# Reshaping a nanobody against a GIY-YIG domain protein

The surface covered here is a patchwork of short helices, strands and loops, mixing hydrophobic side chains with polar and charged ones. It belongs to a GIY-YIG domain-containing protein from Desulfovibrionaceae, and the binder is a 125-residue nanobody. All structures and outcomes below are predictions from a model, untested by experiment.

Target sequence: MSITIAGYPAEGPYTSTDDLEDRSGVYTILTRKDATEKWTVLDVGESKGLKSRVETHDRAGCWSRHSRGILGCAPHYTPNKQQAGRKEIEQAIRAKYNPACGER

Starting nanobody: QVQLVESGGGSVQAGGSLRLSCAASGQTFSDYNIGWFRQAPGKEREGVAALSKGGGSTYYADSVKGRFTVSLDNAKNTVYLQMNSLKPEDTALYYCAALVVLDIRNYGPDTVGYWGQGTQVTVSA

Here is the predicted structure of the unmutated complex.
């Protein structure tokens, strides 16, 4: 399953971290009420260990509070990017959607 | 909208066992992360055990680890909490809940989308 976020291809969205890989990438946190509704972006971040980052994320409470009923995570894996390249992608997504969660 | 109904509570002496059940109407449990919570008199509601959607992962609070087991029966659309070696400290109102989390280790009352009505468990010394 795939989705496009701000022009970047991503997997999922997945509703459990069990489906994530602990790889370099940019993760987008999404919500919707049900499968008939389009996803809304709640947060975005980057990590060299994407699964570990999402599993231990201190903003998980913010995601739950702003959820419409279902949470999802859409990873865009970046095997050959350093942090600066990942942050560029993160900021592009954040600029496009202005998510409810996360620091600017 | 999901309605969750717990059953199987009751009174038991310390060292005994109980099996709680949680049934959902209109929805399949394999689509949800599910948590069990409890609330003792005068205490806040606390997480006890959780099961990821489809039954892939489980999590247990330290106070119940090794004694409680959560499981899913997809055919019956029912989640179970098997409670063994019960202690008086396990006395509480037990709730099943549909969790709005990506990782079941990040559960708490503020991550619950839907609550059940609760079932009482009383453990006598």
């Amino acid at each position: 399953m795939s989705i496009t976020i701000a022009g970047y291809p991503a997997e999922g969205p997945y509703t459990s971290t069990d489906d994530l890989e602990d790889r370099s990438g940019v993760y987008t946190i999404l919500t919707r009420k049900d499968a008939t509704e389009k996803w809304t972006v709640l947060d975005v971040g980057e990590s060299k260990g994407l699964k570990s980052r999402v599993e231990t994320h201190d903003r998980a409470g913010c995601w739950s509070r702003h959820s419409r009923g279902i949470l999802g995570c859409a990873p865009h894996y970046t095997p050959n990017k350093q942090q600066a390249g990942r942050k560029e992608i993160e900021q592009a997504i954040r600029a496009k959607y202005n998510p409810a969660c996360g620091e600017r | 909208q999901v309605q969750l109904v717990e059953s199987g509570g009751g009174s038991v002496q310390a060292g005994g066992s109980l099996r709680l059940s949680c049934a959902a109407s209109g929805q399949t449990f394999s689509d949800y992360n599910i948590g069990w919570f409890r609330q003792a008199p005068g205490k806040e509601r606390e997480g006890v055990a959780a099961l990821s959607k489809g039954g892939g992962s489980t999590y247990y609070a330290d106070s119940v680890k090794g004694r409680f087991t959560v499981s899913l029966d997809n055919a019956k659309n029912t989640v179970y909490l098997q409670m063994n070696s019960l202690k008086p400290e396990d006395t509480a109102l037990y709730y099943c809940a549909a969790l709005v989390v990506l990782d079941i280790r990040n559960y708490g009352p503020d991550t619950v989308g839907y609550w059940g009505q609760g079932t009482q468990v009383t453990v006598s010394a």

Numbering is sequential along each chain and follows no antibody scheme. Mutations are always in the nanobody, and the residues they touch are the target's. Each design is made from, and compared with, the best design so far.

## 1. Ser57→Lys and Tyr107→Pro

Ser57 lies in CDR2 and Tyr107 in CDR3. Neither has contacts to report, because the starting nanobody cannot be placed reliably on the target.

Predicted binding is greatly improved, and this becomes the best design so far. Lys57 lies against the target's Asp18 and forms a salt bridge with it, a plausible anchor. Pro107 makes no lasting contact but may stiffen CDR3, so the credit cannot be divided.

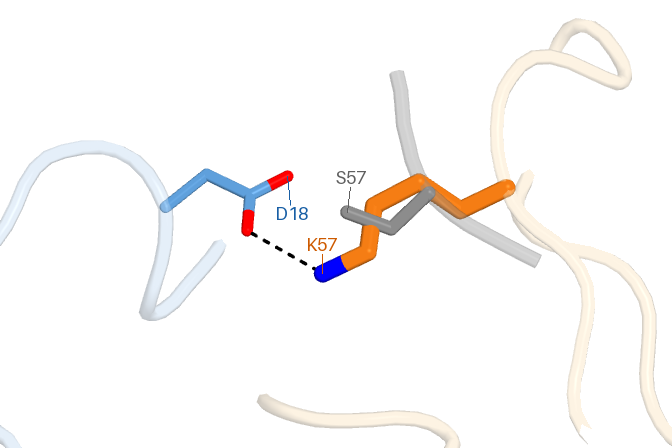
Ser57→Lys beside the target's Asp18, with the old side chain gray, the new one orange and target residues blue. Here and below, any dashes link polar atoms that lie close in one sampled model; the discussion ignores those that don't recur across predictions.

## 2. Lys57→Ser and Gly113→Lys

Lys57 pairs with Asp18, while Gly113 in CDR3 has no stable contact.

Computed binding goes down. Ser57 only grazes Asp18, and the nanobody's Asp103 loses a hydrogen bond to Thr17. Lys113 hydrogen-bonds to the backbone of Ser67, apparently too little to replace the long, positive side chain at 57.

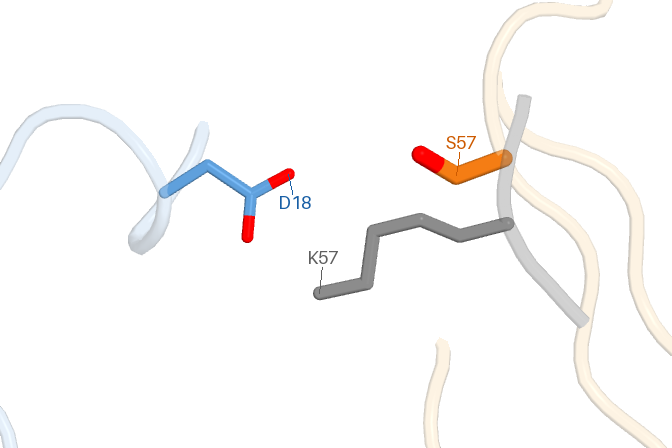
Lys57→Ser next to the target's Asp18.

## 3. Asp31→Gln, Tyr32→Leu and Val100→Ser

The two CDR1 residues make no steady contact. Val100 in CDR3 rests on Ser64 and Leu71, and its backbone hydrogen-bonds to Ser64.

The modelled interface deteriorates. Gln31 and Leu32 find no partners, and Ser100 keeps Ser64 but loses Leu71. Giving up hydrophobic contact with nothing in return may explain the decline.

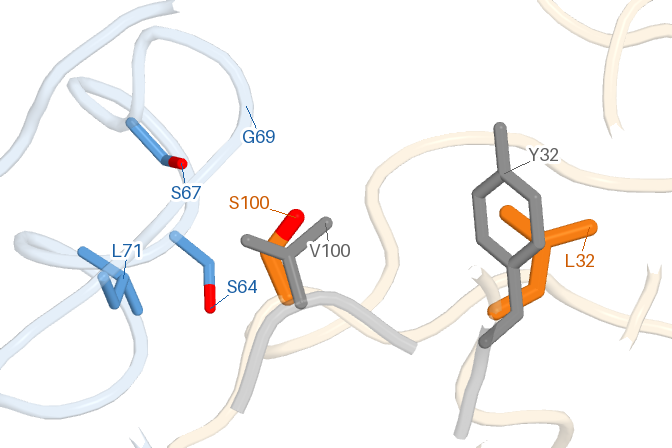
Val100→Ser and Tyr32→Leu, with the target's Ser64, Ser67, Gly69 and Leu71.

## 4. Tyr32→Leu and Lys53→Ser

Tyr32 has no regular partner, and Lys53 in CDR2 hydrogen-bonds to Thr15.

Predicted binding is essentially unchanged, so the pair is not kept. Ser53 preserves the Thr15 bond. The nanobody's Gln27, Asn33 and Ser52 gain hydrogen bonds, while the Lys57 salt bridge, Val100's contact with Leu71 and Asp103's bond to Thr17 disappear. The exchanges seem to cancel.

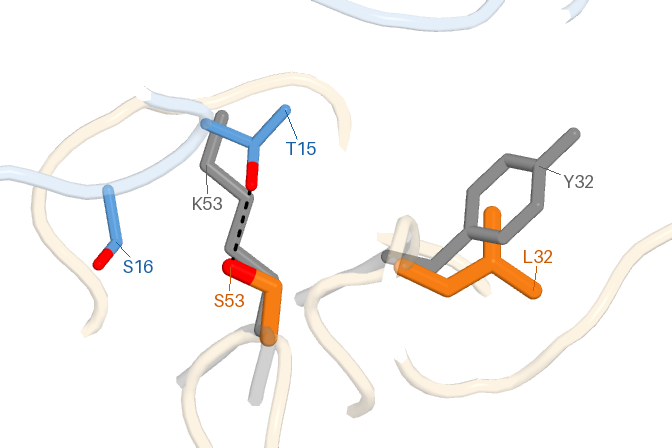
Lys53→Ser and Tyr32→Leu near the target's Thr15 and Ser16, with the old binder laid onto the new pose.

## 5. Lys57→Ser and Val100→Ser

Lys57 holds Asp18, and Val100 leans on Ser64 and Leu71.

By the model, this design is much less likely to bind. Ser57 hydrogen-bonds to Asp18 but cannot pair charges with it, and Ser100 retains only the backbone bond to Ser64. Shortening both side chains probably loosens two parts of the interface at once.

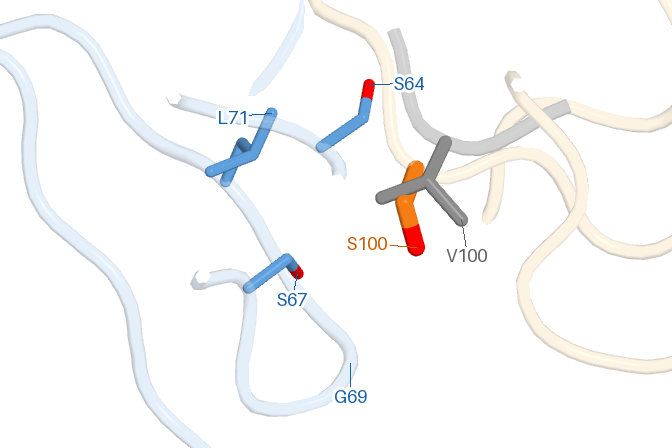
Val100→Ser among the target's Ser64, Ser67, Gly69 and Leu71.

## 6. Asp31→Gln and Gly113→Lys

Neither original residue touches the target consistently.

Computed binding stays about level, and the design is set aside. Gln31 remains unengaged and Lys113 merely brushes Ser67. Since Lys113 seems harmless here, losing Lys57 is the likelier cause of the decline in design 2.

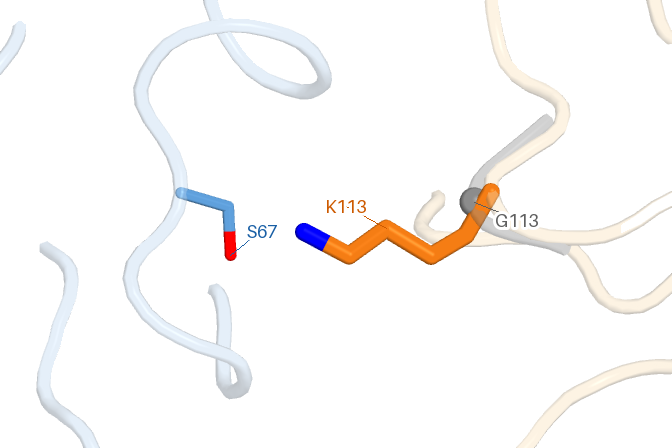
Gly113→Lys beside the target's Ser67.

## 7. Lys53→Ser, Arg105→Leu and Thr111→Ser

Lys53 bonds to Thr15. In CDR3, Arg105 forms a salt bridge with Glu55, and Thr111 skims Ala60, Gly61 and Ser64.

Predicted binding is sharply reduced, and no reliable pose remains. Ser53 was tolerated in design 4, so suspicion falls mainly on Leu105, which cannot balance the charge of Glu55. Ser111 may also contribute.

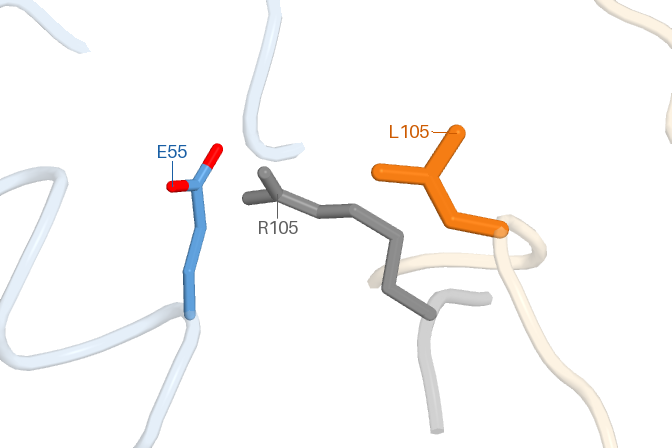
Arg105→Leu opposite the target's Glu55.

## 8. Asp31→Gln and Lys53→Ser

Asp31 lacks a steady partner, and Lys53 hydrogen-bonds to Thr15.

The modelled interface improves, making this the best design so far. The nanobody shifts, and Gln31 hydrogen-bonds to the target's Arg32 and rests on Ile70. Ser53 keeps Thr15, while the nanobody's Asn33 and Ser52 bond to the Thr15 backbone and Asp18, respectively. Val100 trades Leu71 for Ser67, and the Lys57 salt bridge and Asp103's bond to Thr17 are lost.

Each mutation appeared earlier in a neutral pair, so they may cooperate, with the smaller serine permitting a pose that glutamine can exploit.

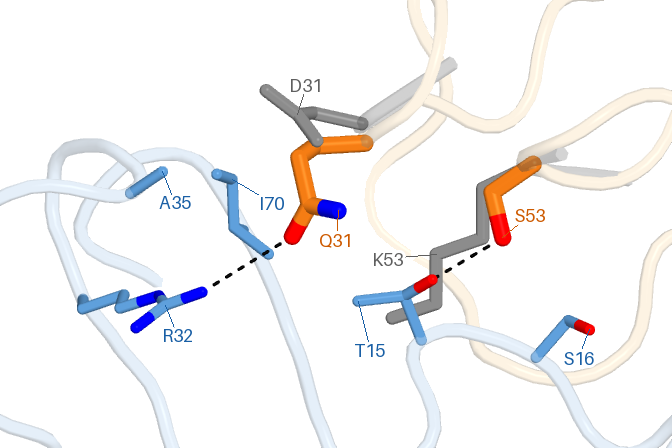
Asp31→Gln and Lys53→Ser with the target's Thr15, Ser16, Arg32, Ala35 and Ile70, the old binder laid onto the new pose.

## 9. Gln31→Phe, Tyr32→Phe and Leu102→Ile

Gln31 bonds to the target's Arg32 and, like Tyr32, touches Ile70. Leu102 in CDR3 nestles among Thr15, Ile29, Trp63, Leu71 and Gly72, and shares a backbone hydrogen bond with Thr17.

Computed binding falls steeply, leaving the pose uncertain. Isoleucine branches closer to the backbone than leucine and may fit this largely hydrophobic pocket poorly. Phe31 also gives up the ability to make a side-chain hydrogen bond.

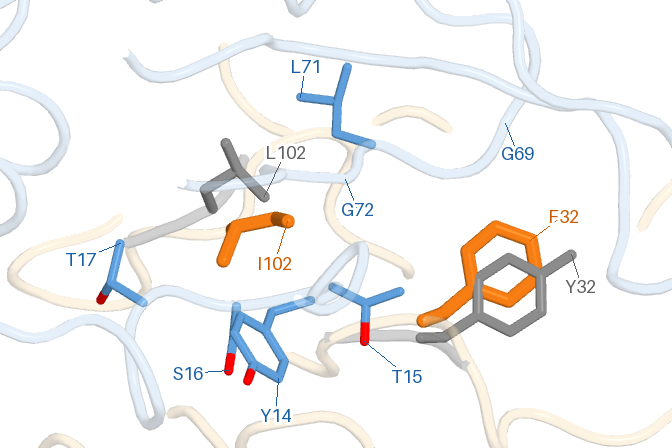
Leu102→Ile and Tyr32→Phe near the target's Tyr14 to Thr17, Gly69, Leu71 and Gly72, with the variant laid onto the earlier pose.

## 10. Tyr32→Phe, Ser53→Lys and Asp103→Asn

Tyr32 touches Ile70, Ser53 bonds to Thr15, and Asp103 in CDR3 sits against the like-charged Glu55.

The combination is expected to hurt. Asn103 removes the repulsion and bonds to the Glu55 backbone, but Phe32 leaves Ile70 and Lys53 hardly reaches Thr15. The pose shifts, restoring the Lys57 salt bridge while erasing the hydrogen bonds gained in design 8. Those losses probably outweigh the relief of charge repulsion.

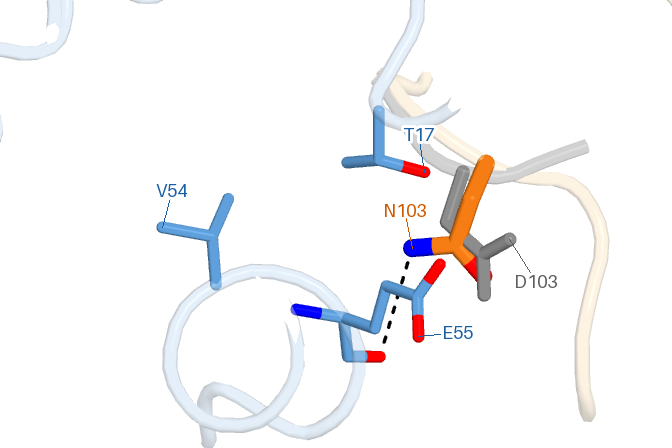
Asp103→Asn beside the target's Thr17, Val54 and Glu55.

## 11. Ser53→Asn and Gly56→Gln

Ser53 bonds to Thr15, and Gly56, also in CDR2, lightly touches Asp18.

Predicted binding is strongly reduced. Asn53 keeps the Thr15 bond, Gln56 finds no partner, and Gln31 loses the target's Arg32. These small changes do not explain so large a drop, though the loop may need glycine's flexibility.

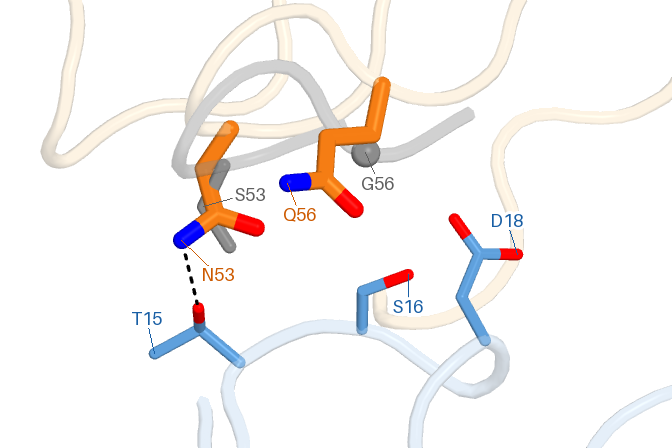
Ser53→Asn and Gly56→Gln near the target's Thr15, Ser16 and Asp18.

## 12. Ser53→Arg and Leu102→Met

Ser53 bonds to Thr15, and Leu102 fills the pocket by Trp63.

The model finds this design far less likely to bind and cannot settle on a pose. Methionine is hydrophobic but longer and more flexible than leucine, so shape may matter here. Bulky Arg53 could also be responsible.

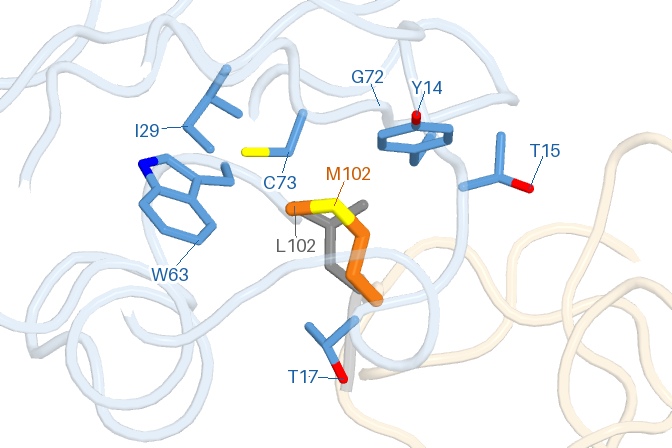
Leu102→Met among the target's Tyr14, Thr15, Thr17, Ile29, Trp63, Gly72 and Cys73.

## 13. Lys57→Arg, Asp103→Glu and Arg105→Leu

Lys57 lies against Asp18. Asp103 and Arg105 both face Glu55, the latter through a salt bridge.

Computed binding drops heavily, with no dependable pose. Arg57 conserves its charge, but Glu55 now faces a longer acid and has lost its positive partner. That is a plausible cause, and it echoes design 7.

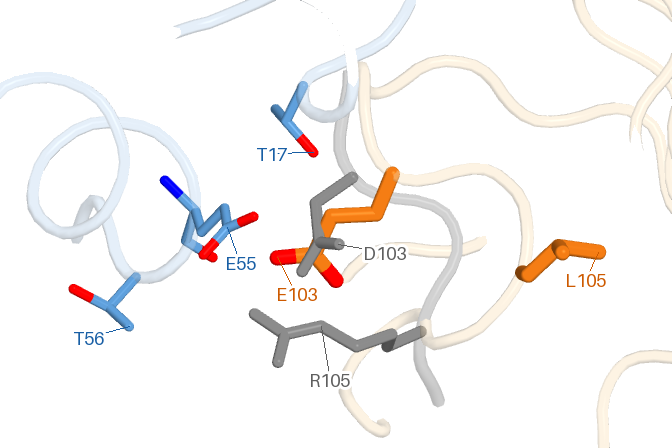
Asp103→Glu and Arg105→Leu with the target's Thr17, Glu55 and Thr56.

## 14. Val100→His and Asp110→Ser

Val100 touches Ser64 and Ser67, while Asp110 in CDR3 has no lasting contact.

Predicted binding is reduced. His100 keeps valine's contacts and, along with Tyr32, bonds to the Gly69 backbone. Ser110 just grazes Ser64, and Gln31 loses the target's Arg32. With so much gained, the contacts do not readily explain the result.

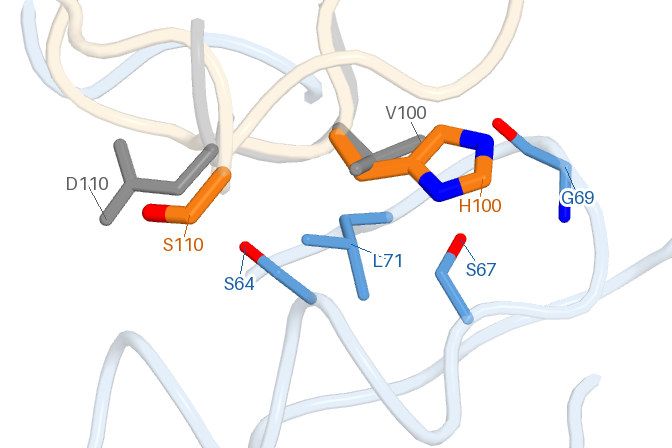
Val100→His and Asp110→Ser near the target's Ser64, Ser67, Gly69 and Leu71.

## 15. Ser53→Asp and Val100→Ile

Ser53 bonds to Thr15, and Val100 sits against Ser64 and Ser67.

The modelled interface deteriorates severely, and the pose becomes unreliable. Asp53 may bring negative charge too near the target's Asp18, or the larger Ile100 may crowd its site. The two effects cannot be separated.

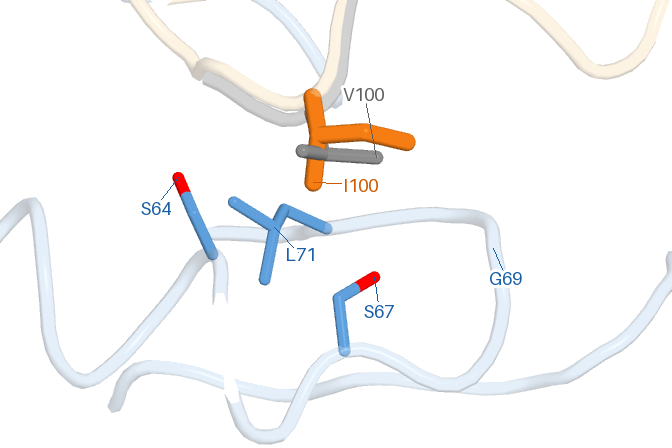
Val100→Ile with the target's Ser64, Ser67, Gly69 and Leu71.

## 16. Leu102→Ala and Asp103→Asn

Leu102 occupies its pocket, and Asp103 lies against Glu55.

These mutations are expected to hurt badly, and no clear pose emerges. Asn103 allowed a defined pose in design 10, which points toward Ala102. Its methyl group would leave most of the pocket empty.

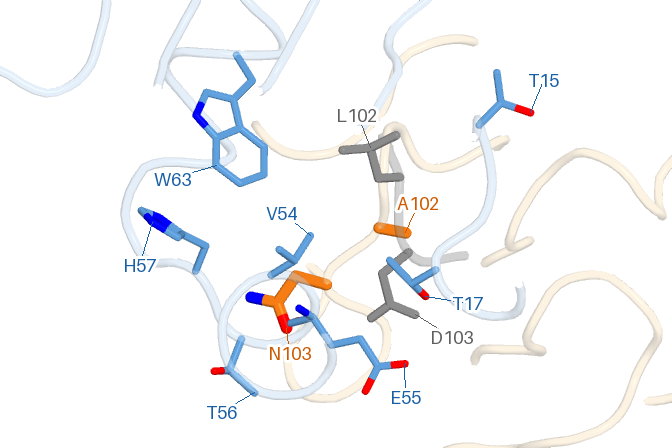
Leu102→Ala and Asp103→Asn with the target's Thr15, Thr17, Val54 to His57 and Trp63.

## 17. Val100→His and Val101→Ile

Val100 contacts Ser64 and Ser67. Its neighbor Val101 only brushes Thr15, Ser64 and Leu71.

Computed binding goes down substantially. His100 and Tyr32 reach Gly69, Ile101 stays marginal, and Gln31 again loses the target's Arg32. The drop exceeds that in design 14, hinting that extra bulk at 101 disturbs the loop beside Leu102.

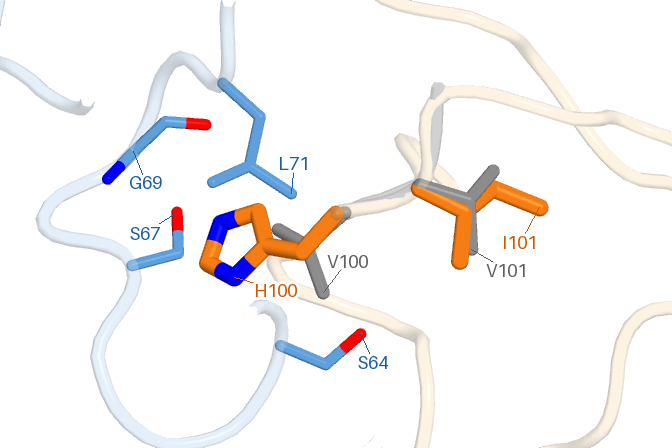
Val100→His and Val101→Ile near the target's Ser64, Ser67, Gly69 and Leu71.

## 18. Gln31→Asp, Ile34→Leu and Val101→Ile

Gln31 engages the target's Arg32 and Ile70, Ile34 in CDR1 has no steady contact, and Val101 touches only lightly.

This design is much less likely to bind, by the model. The shorter Asp31 loses both partners, despite a charge that could suit arginine. Leu34 and Ile101 add no contacts, though either might alter loop shape.

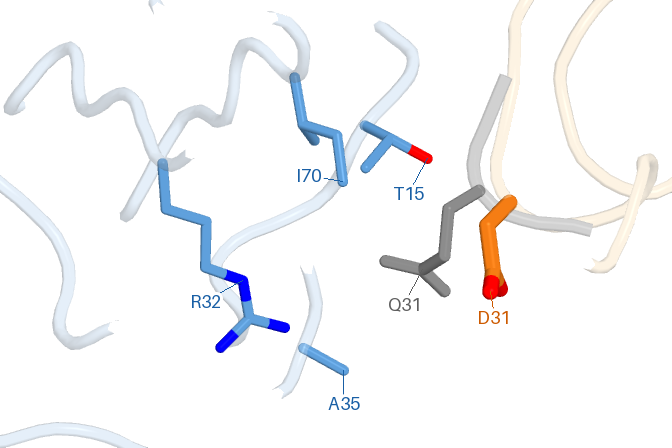
Gln31→Asp with the target's Thr15, Arg32, Ala35 and Ile70.

## 19. Val100→Ser, Thr111→Val and Gly113→Lys

Val100 rests on Ser64 and Ser67. In the current pose, neither Thr111 nor Gly113 has a stable partner.

Predicted binding is improved, and all three mutations are kept. The pose shifts, and Ser100 now touches Ser64 and Leu71, keeps its backbone bond to Ser64, and adds hydrogen bonds to Ser67 and the Gly69 backbone. Val111 rests on Ala60 and bonds through its backbone to Ser64, while Lys113 bonds to the Ser67 backbone.

Elsewhere, Gln31 switches from the target's Arg32 to its Lys33 backbone, Tyr32 meets Gly69, and Lys57 bonds to Ser16. The nanobody's Asn33 and Ser52 lose their hydrogen bonds. Ser100 accompanied declines in designs 3 and 5, so it probably pays only when the pose gives its hydroxyl partners. No one mutation can claim the gain.

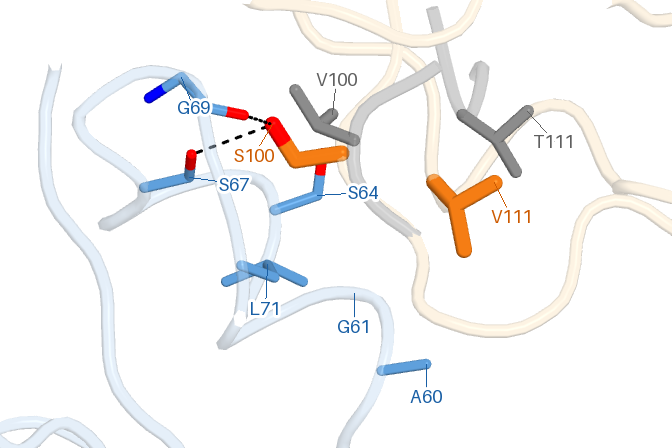
Val100→Ser and Thr111→Val with the target's Ala60, Gly61, Ser64, Ser67, Gly69 and Leu71.

## What this target wants

Design 19 is the best overall, with a confident modelled interface and far better predicted binding than the start. It carries Gln31, Ser53, Lys57, Ser100, Pro107, Val111 and Lys113.

Final nanobody: QVQLVESGGGSVQAGGSLRLSCAASGQTFSQYNIGWFRQAPGKEREGVAALSSGGGKTYYADSVKGRFTVSLDNAKNTVYLQMNSLKPEDTALYYCAALSVLDIRNPGPDVVKYWGQGTQVTVSA

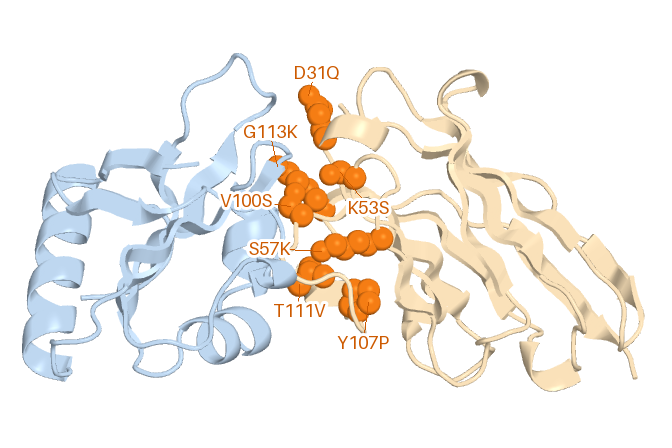
The final complex, with the target pale blue, the nanobody pale orange and side chains that differ from the start as orange spheres.

The predictions favor leucine at nanobody position 102, in the pocket lined by the target's Thr15, Trp63, Leu71, Gly72 and Cys73. They also favor positive side chains facing two target acids, with Lys57 at Asp18 and Arg105 at Glu55. Every design replacing Leu102 or Arg105 loses its pose, although always alongside other mutations.

Along the target's stretch from Ala60 to Leu71, the favored combination is a small polar Ser100, a hydrophobic Val111 and a long Lys113 that reaches the backbone. In CDR1, Gln31 supplies a neutral hydrogen-bonding group and Tyr32 an aromatic ring to rest on Gly69, while a small serine at 53 in CDR2 appears to complement Gln31.

The predictions argue against reshaping Leu102, removing the positive charges at 57 and 105, enlarging Val100 or Val101, and replacing Ser53 with a larger or charged residue. Asp103 remains awkwardly close to Glu55, but neither design that neutralizes it comes out ahead.